The target is a NUDIX hydrolase from Chloroflexota, or possibly one domain of it. The site is a patch of helix, strand and loop that mixes hydrophobic side chains with charged ones, and the binder is a nanobody.

Target sequence: MTDLQSQFPHLFNTTYREPIQMQFELWQTPPQDRLISNVNLVPYIGDKWLIIQVDNIFWELPGGTREPDEPFPETLKRELLEEAGVQLKSITPLGAWHCHSNAPQPYRPHLPHPDFYRYVSYGEVEIVGQPLNPSDAEQVTLVELVTLEEAIRRYKSIGRDDFAELYALTALIRDQKAQSS

Starting nanobody: EVQLVESGGGLVQAGDSLRLSCTASGRALSSNLVAWFRQAPGKEREFVSVINWRGGYTDYADSVRGRFSISADSAKNTVYLQMNSLKPEDTAVYYCAVFEIDGFGNFLGDKREAHWGQGTQVTVSS

Numbering runs sequentially along each chain and follows no antibody scheme. All structures and binding predictions here come from computation, with nothing measured.

At the start, the binder's framework and CDR2 cover target I57, CDR2 also meets target K156 and S157, and CDR3 reaches across target R17, M22 and R118. Each trial is compared with the incumbent, the best design so far.

Would T58R/F107L tighten or loosen the grip on the target?

Prediction: Loosen it. Binder T58 in CDR2 makes a backbone hydrogen bond to target R153, while F107 in CDR3 rests against target M22, W97, R118 and F163. The variant cannot be placed reliably. An arginine beside R153 may be repelled, but neither substitution is tested alone.

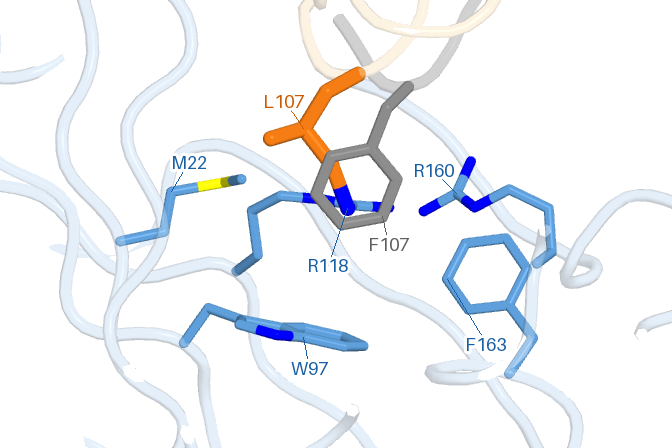
F107L near target M22, W97, R118 and F163, with the old side chain gray, the new one orange and target residues blue. The close-ups each come from a single predicted structure, whose polar contacts are dashed; the discussion ignores those that don't recur across predictions.

Is L33V/A35F/Y57N/I101N likely to make the binder stickier?

Prediction: No, likely far less sticky. Binder L33 (CDR1), Y57 (CDR2) and I101 (CDR3) cover the target stretch from K156 to G159, and A35 (CDR1) grazes target I57. No convincing pose remains, perhaps because hydrophobic cover is lost while a bulky ring crowds position 35.

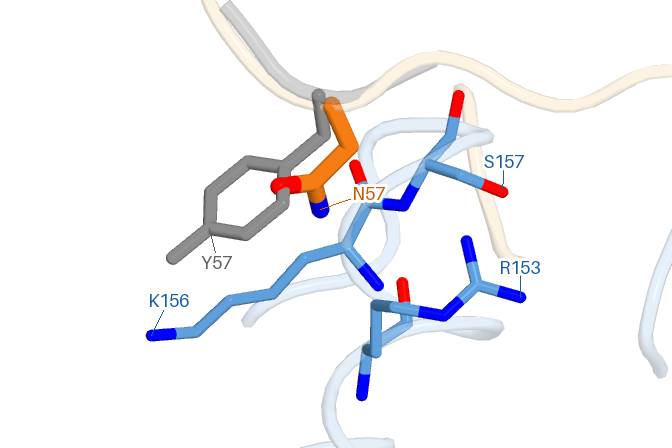
Y57N laid onto the earlier pose, beside target R153, K156 and S157.

Is V50A/I101L/D102Y/F107H worth synthesizing for tighter binding?

Prediction: No, it probably binds worse. Binder V50 in CDR2 touches target I57, and D102 in CDR3 touches target R17. A smaller residue at 50 and a polar ring at 107 could both weaken packing, but the pose is too uncertain to assign blame.

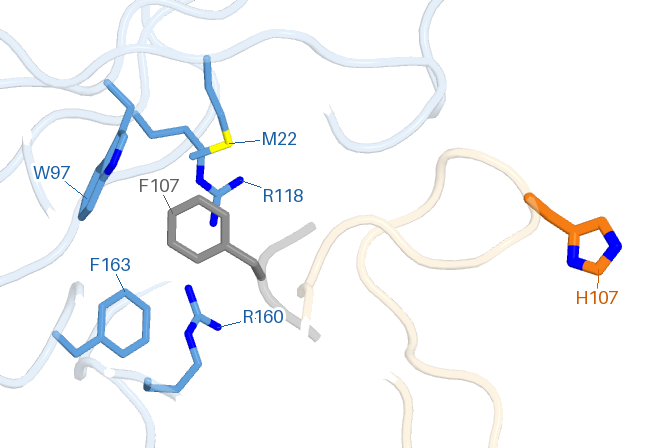
F107H laid onto the earlier pose, near target M22, W97 and R118.

Would F99V/F104V/F107T/D110K tighten or loosen the grip?

Prediction: Loosen it. This trial strips CDR3 of aromatic rings, including F99 against target F58 and F104 against target R17, I20 and M22. The smaller replacements plausibly leave too little surface to pack, and no dependable pose emerges.

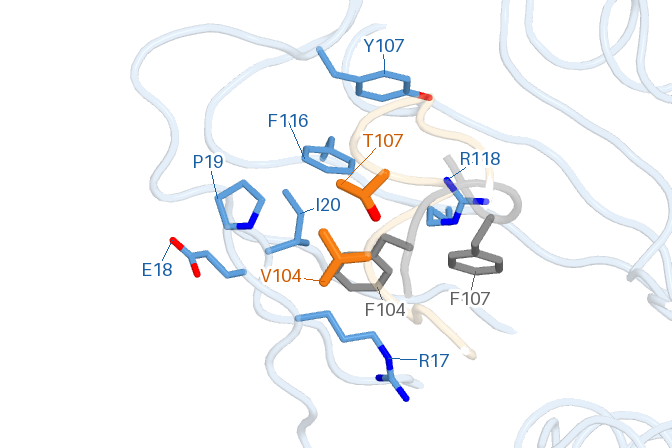
F107T and F104V laid onto the earlier pose, near target R17, I20 and R118.

Is G55R/I101W likely to make the binder stickier?

Prediction: Yes, likely much stickier. Binder G55 in CDR2 has no lasting contact, whereas R55 forms a salt bridge with target D161 and a hydrogen bond to the target K156 backbone. W101 only brushes the target around G159. The pose shifts, and binder D110 pairs with target R108. The arginine looks the likelier contributor, and both substitutions enter the incumbent.

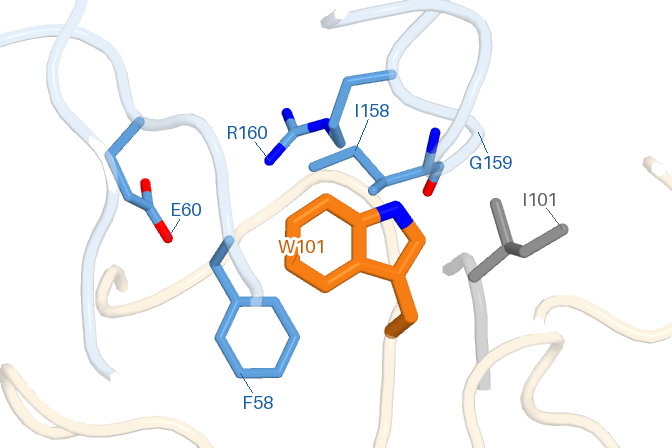
I101W beside target I158, G159 and R160.

Is F104I/D110I worth synthesizing?

Prediction: Probably not; binding looks unchanged. In CDR3, I104 keeps the phenylalanine's contact with target R17 and M22. I110 trades the salt bridge with target R108 for packing against target Y107, so gains and losses may cancel.

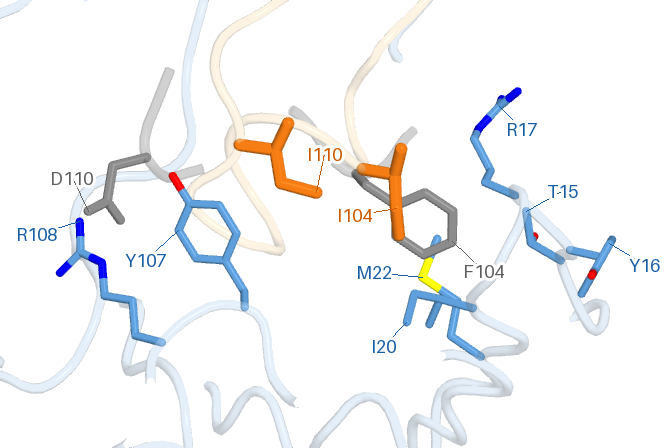
F104I and D110I near target R17, M22, Y107 and R108.

Would W101V tighten or loosen the grip?

Prediction: Neither, likely. Valine skims target I158, G159 and R160 much as tryptophan does. The large ring seems to add little in this design, which points to R55 as the source of the earlier gain.

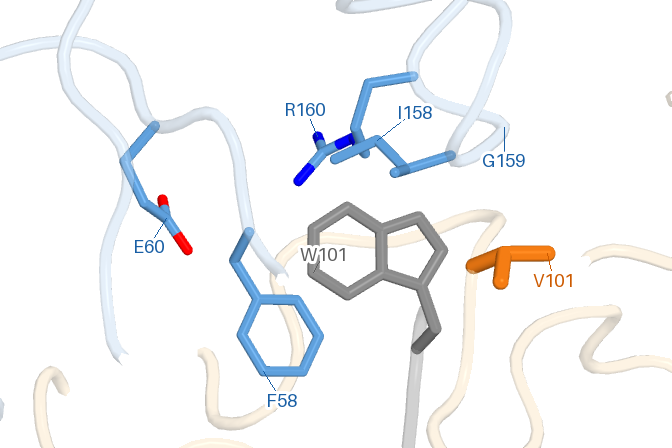
W101V beside target I158, G159 and R160.

Is F99Y likely to make the binder stickier?

Prediction: Yes, likely stickier. Either ring at this CDR3 position lies against target I57 and F58, and the added hydroxyl shows no hydrogen bond to the target. Farther along the loop, F107 moves toward target W97 and L108 reaches target R118. The contacts don't clearly explain the gain, but Y99 joins the incumbent.

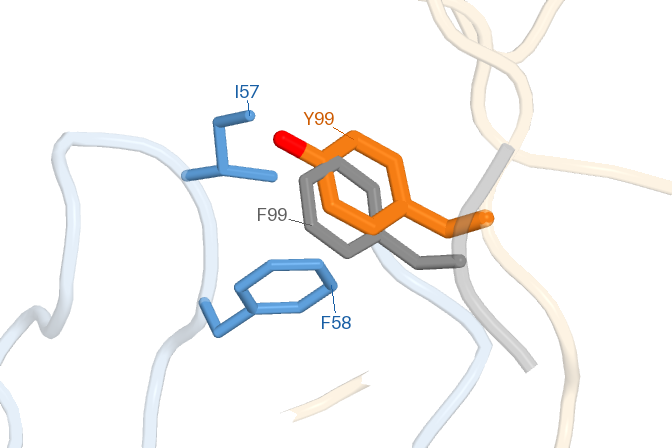
F99Y beside target I57 and F58.

Is R112H worth synthesizing?

Prediction: Probably not; binding looks about the same. Binder R112 in CDR3 forms salt bridges with target E60 and E138. Histidine gives those up but hydrogen-bonds to E60 and still leans on target F58, which apparently suffices.

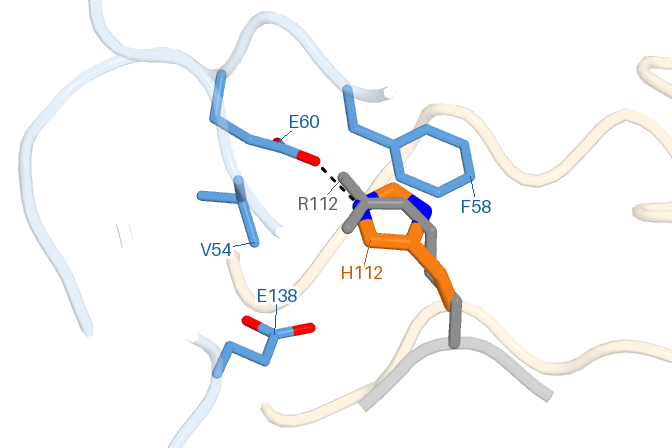
R112H near target F58, E60 and E138.

Would Y57S/G103D/F104A/G109K tighten or loosen the grip?

Prediction: Loosen it considerably. Binder S57 hydrogen-bonds to the target S157 backbone but loses the tyrosine's contact with I158. D103 pairs with target R17 yet sits near the like charge of target D162, while A104 and K109 hardly engage. The pose shifts and R55 loses its backbone hydrogen bond, which may outweigh the new polar contacts.

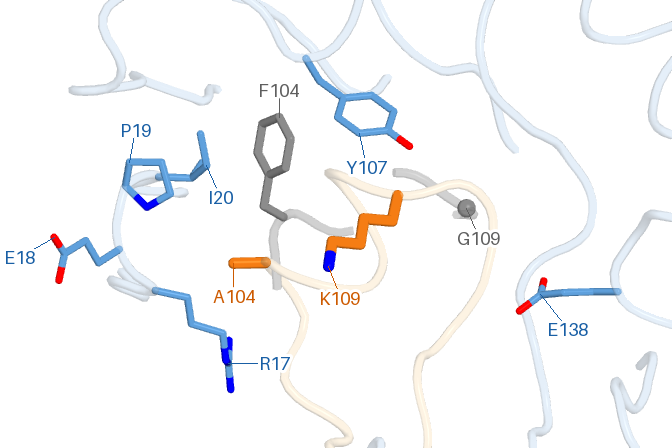
F104A and G109K near target R17, E18 and Y107.

Is N106R likely to make the binder stickier?

Prediction: No, likely unchanged. Binder N106 in CDR3 just reaches target E60, whereas arginine packs against target V54 and forms salt bridges with target E83 and E138. The cost of pulling charges out of water may offset those attractions.

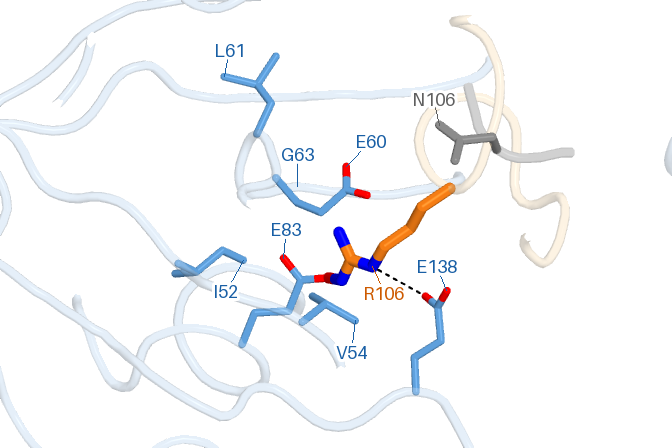
N106R among target V54, E60, E83 and E138.

Is R55K worth synthesizing?

Prediction: No, it probably binds worse. Lysine keeps the salt bridge with target D161 but drops the hydrogen bond to the target K156 backbone. Charge alone seems insufficient here: arginine's broad guanidinium group can serve both partners at once.

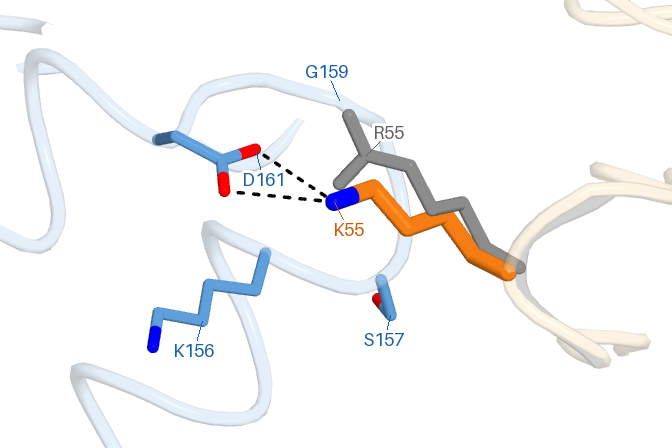
R55K near target K156 and D161.

Would W101I tighten or loosen the grip?

Prediction: Neither, likely. Restoring the original isoleucine exchanges packing against target R160 for a glancing contact with target I158. In this incumbent too, the tryptophan appears dispensable.

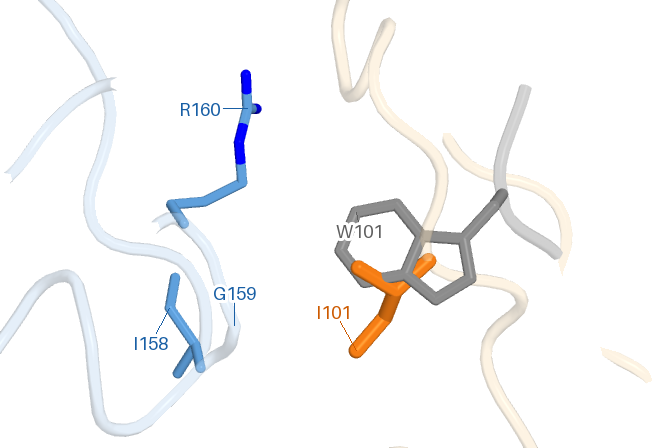
W101I beside target I158, G159 and R160.

Is G103P/F107L/D110K/R112H likely to make the binder stickier?

Prediction: Yes, likely stickier. Where glycine had no stable contact, P103 nestles against target T15 and R17, with a backbone hydrogen bond to target R160. L107 leaves target M22 and W97 for N38 and F116, still touching R118. K110 grazes target E138, and H112 hydrogen-bonds to target E60. Proline may stiffen CDR3 in a useful shape, though no substitution can claim the gain alone. The whole set enters the incumbent.

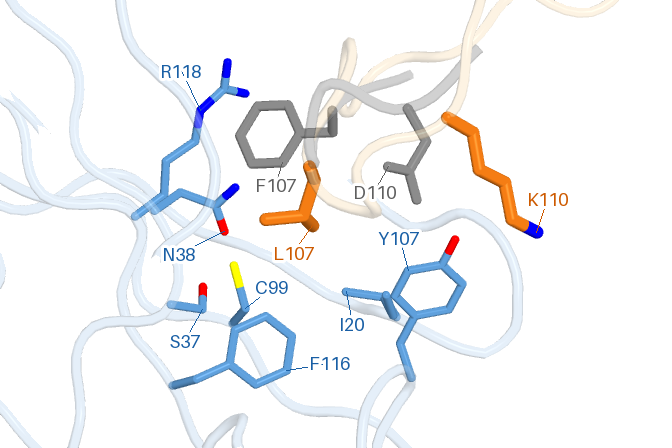
F107L and D110K near target N38, Y107, F116 and R118.

Is W101V worth synthesizing on this incumbent?

Prediction: No, it probably binds far worse. Binder W101 now packs against target G159 and R160, and its backbone hydrogen-bonds to target R17. With valine, no credible pose survives. The same substitution was harmless earlier, so the remodelled CDR3 seems to have come to depend on the ring.

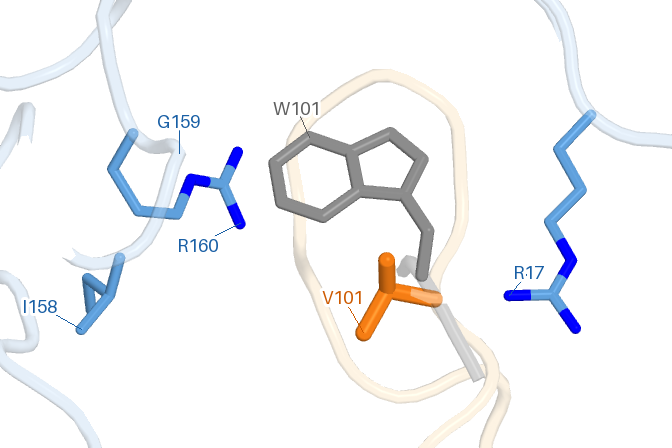
W101V laid onto the earlier pose, near target R17, G159 and R160.

Would W101V/P103G tighten or loosen the grip?

Prediction: Loosen it sharply. Neither V101 nor G103 holds on to the target, the pose moves, and binder L107 leaves target F116 and R118. Restoring glycine fails to rescue valine, so proline alone probably doesn't explain the need for tryptophan.

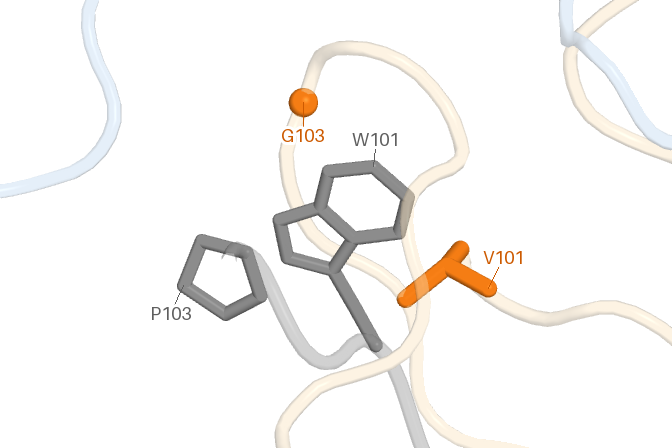
P103G and W101V, with the old binder laid onto the new pose and no target residue close enough to draw.

Is G105S/K110R likely to make the binder stickier?

Prediction: No, likely unchanged. Binder G105 and K110 have only faint contacts, with target R160 and E138 respectively. S105 makes no persistent contact, and R110 approaches the like charge of target R17 without evident cost. Both CDR3 positions look peripheral.

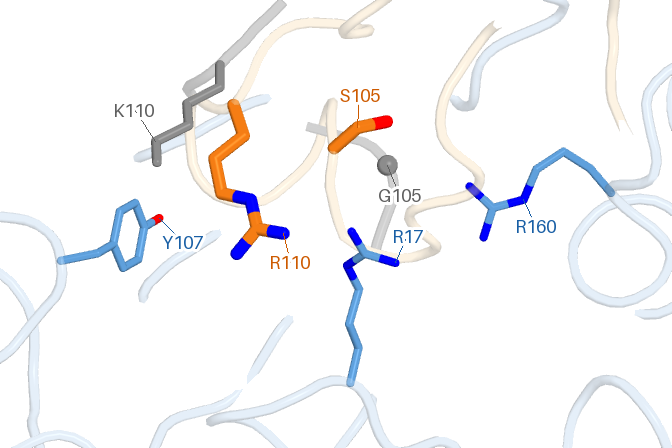
K110R and G105S near target R17, Y107 and R160.

Is N52K/D102G worth synthesizing?

Prediction: No, it probably binds much worse. In CDR2, K52 replaces a hydrogen bond to the target S157 backbone with packing against I158. In CDR3, G102 forfeits a salt bridge with target R17 and a backbone hydrogen bond to target R160. Either loss could matter, and glycine may also slacken the loop.

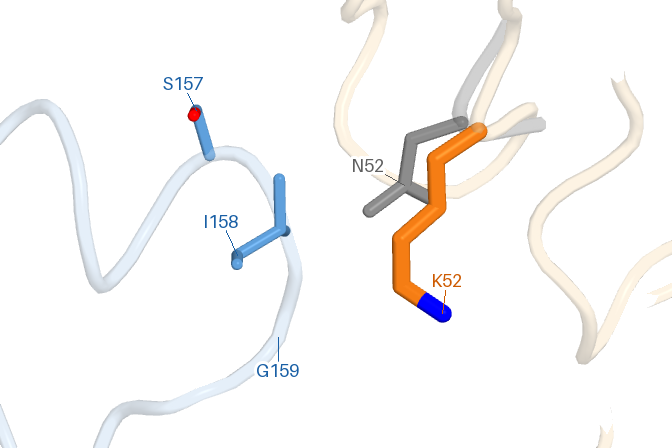
N52K beside target S157, I158 and G159.

The best design overall carries G55R/F99Y/I101W/G103P/F107L/D110K/R112H. It is predicted to bind far better than the start, with a confidently modelled interface.

Final nanobody: EVQLVESGGGLVQAGDSLRLSCTASGRALSSNLVAWFRQAPGKEREFVSVINWRRGYTDYADSVRGRFSISADSAKNTVYLQMNSLKPEDTAVYYCAVYEWDPFGNLLGKKHEAHWGQGTQVTVSS

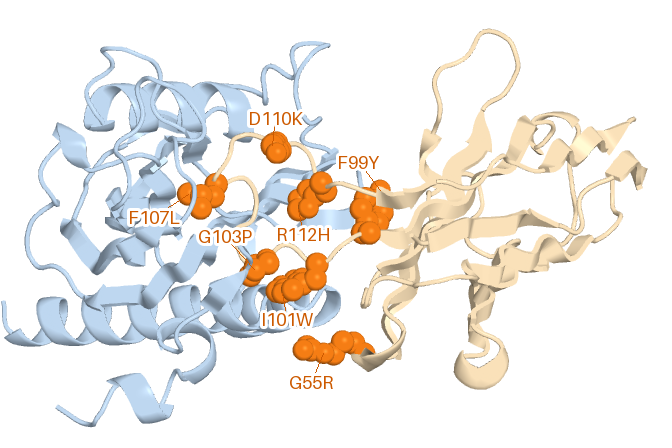
The final complex, with the target pale blue, the binder pale orange and side chains that differ from the start as orange spheres.

For this target, the predictions favor hydrophobic cover over its I57 and F58, supplied by binder L33, F37, F47, V50 and a tyrosine at 99. In CDR2, they favor arginine at 55, reaching both target D161 and the K156 backbone, with N52 and Y57 kept beside target S157.

In CDR3, the favored arrangement is tryptophan at 101, aspartate at 102 and proline at 103 around target R17 and R160, followed by hydrophobic residues at 104 and 107 over target M22, F116 and R118. Position 110 looks tolerant, 112 accepts arginine or histidine, and extra salt bridges from 106 bring no predicted gain.

The predictions argue against lysine at 55, removing several aromatic rings at once, replacing N52 and D102 together, and shrinking W101 to valine once the loop around it has been remodelled.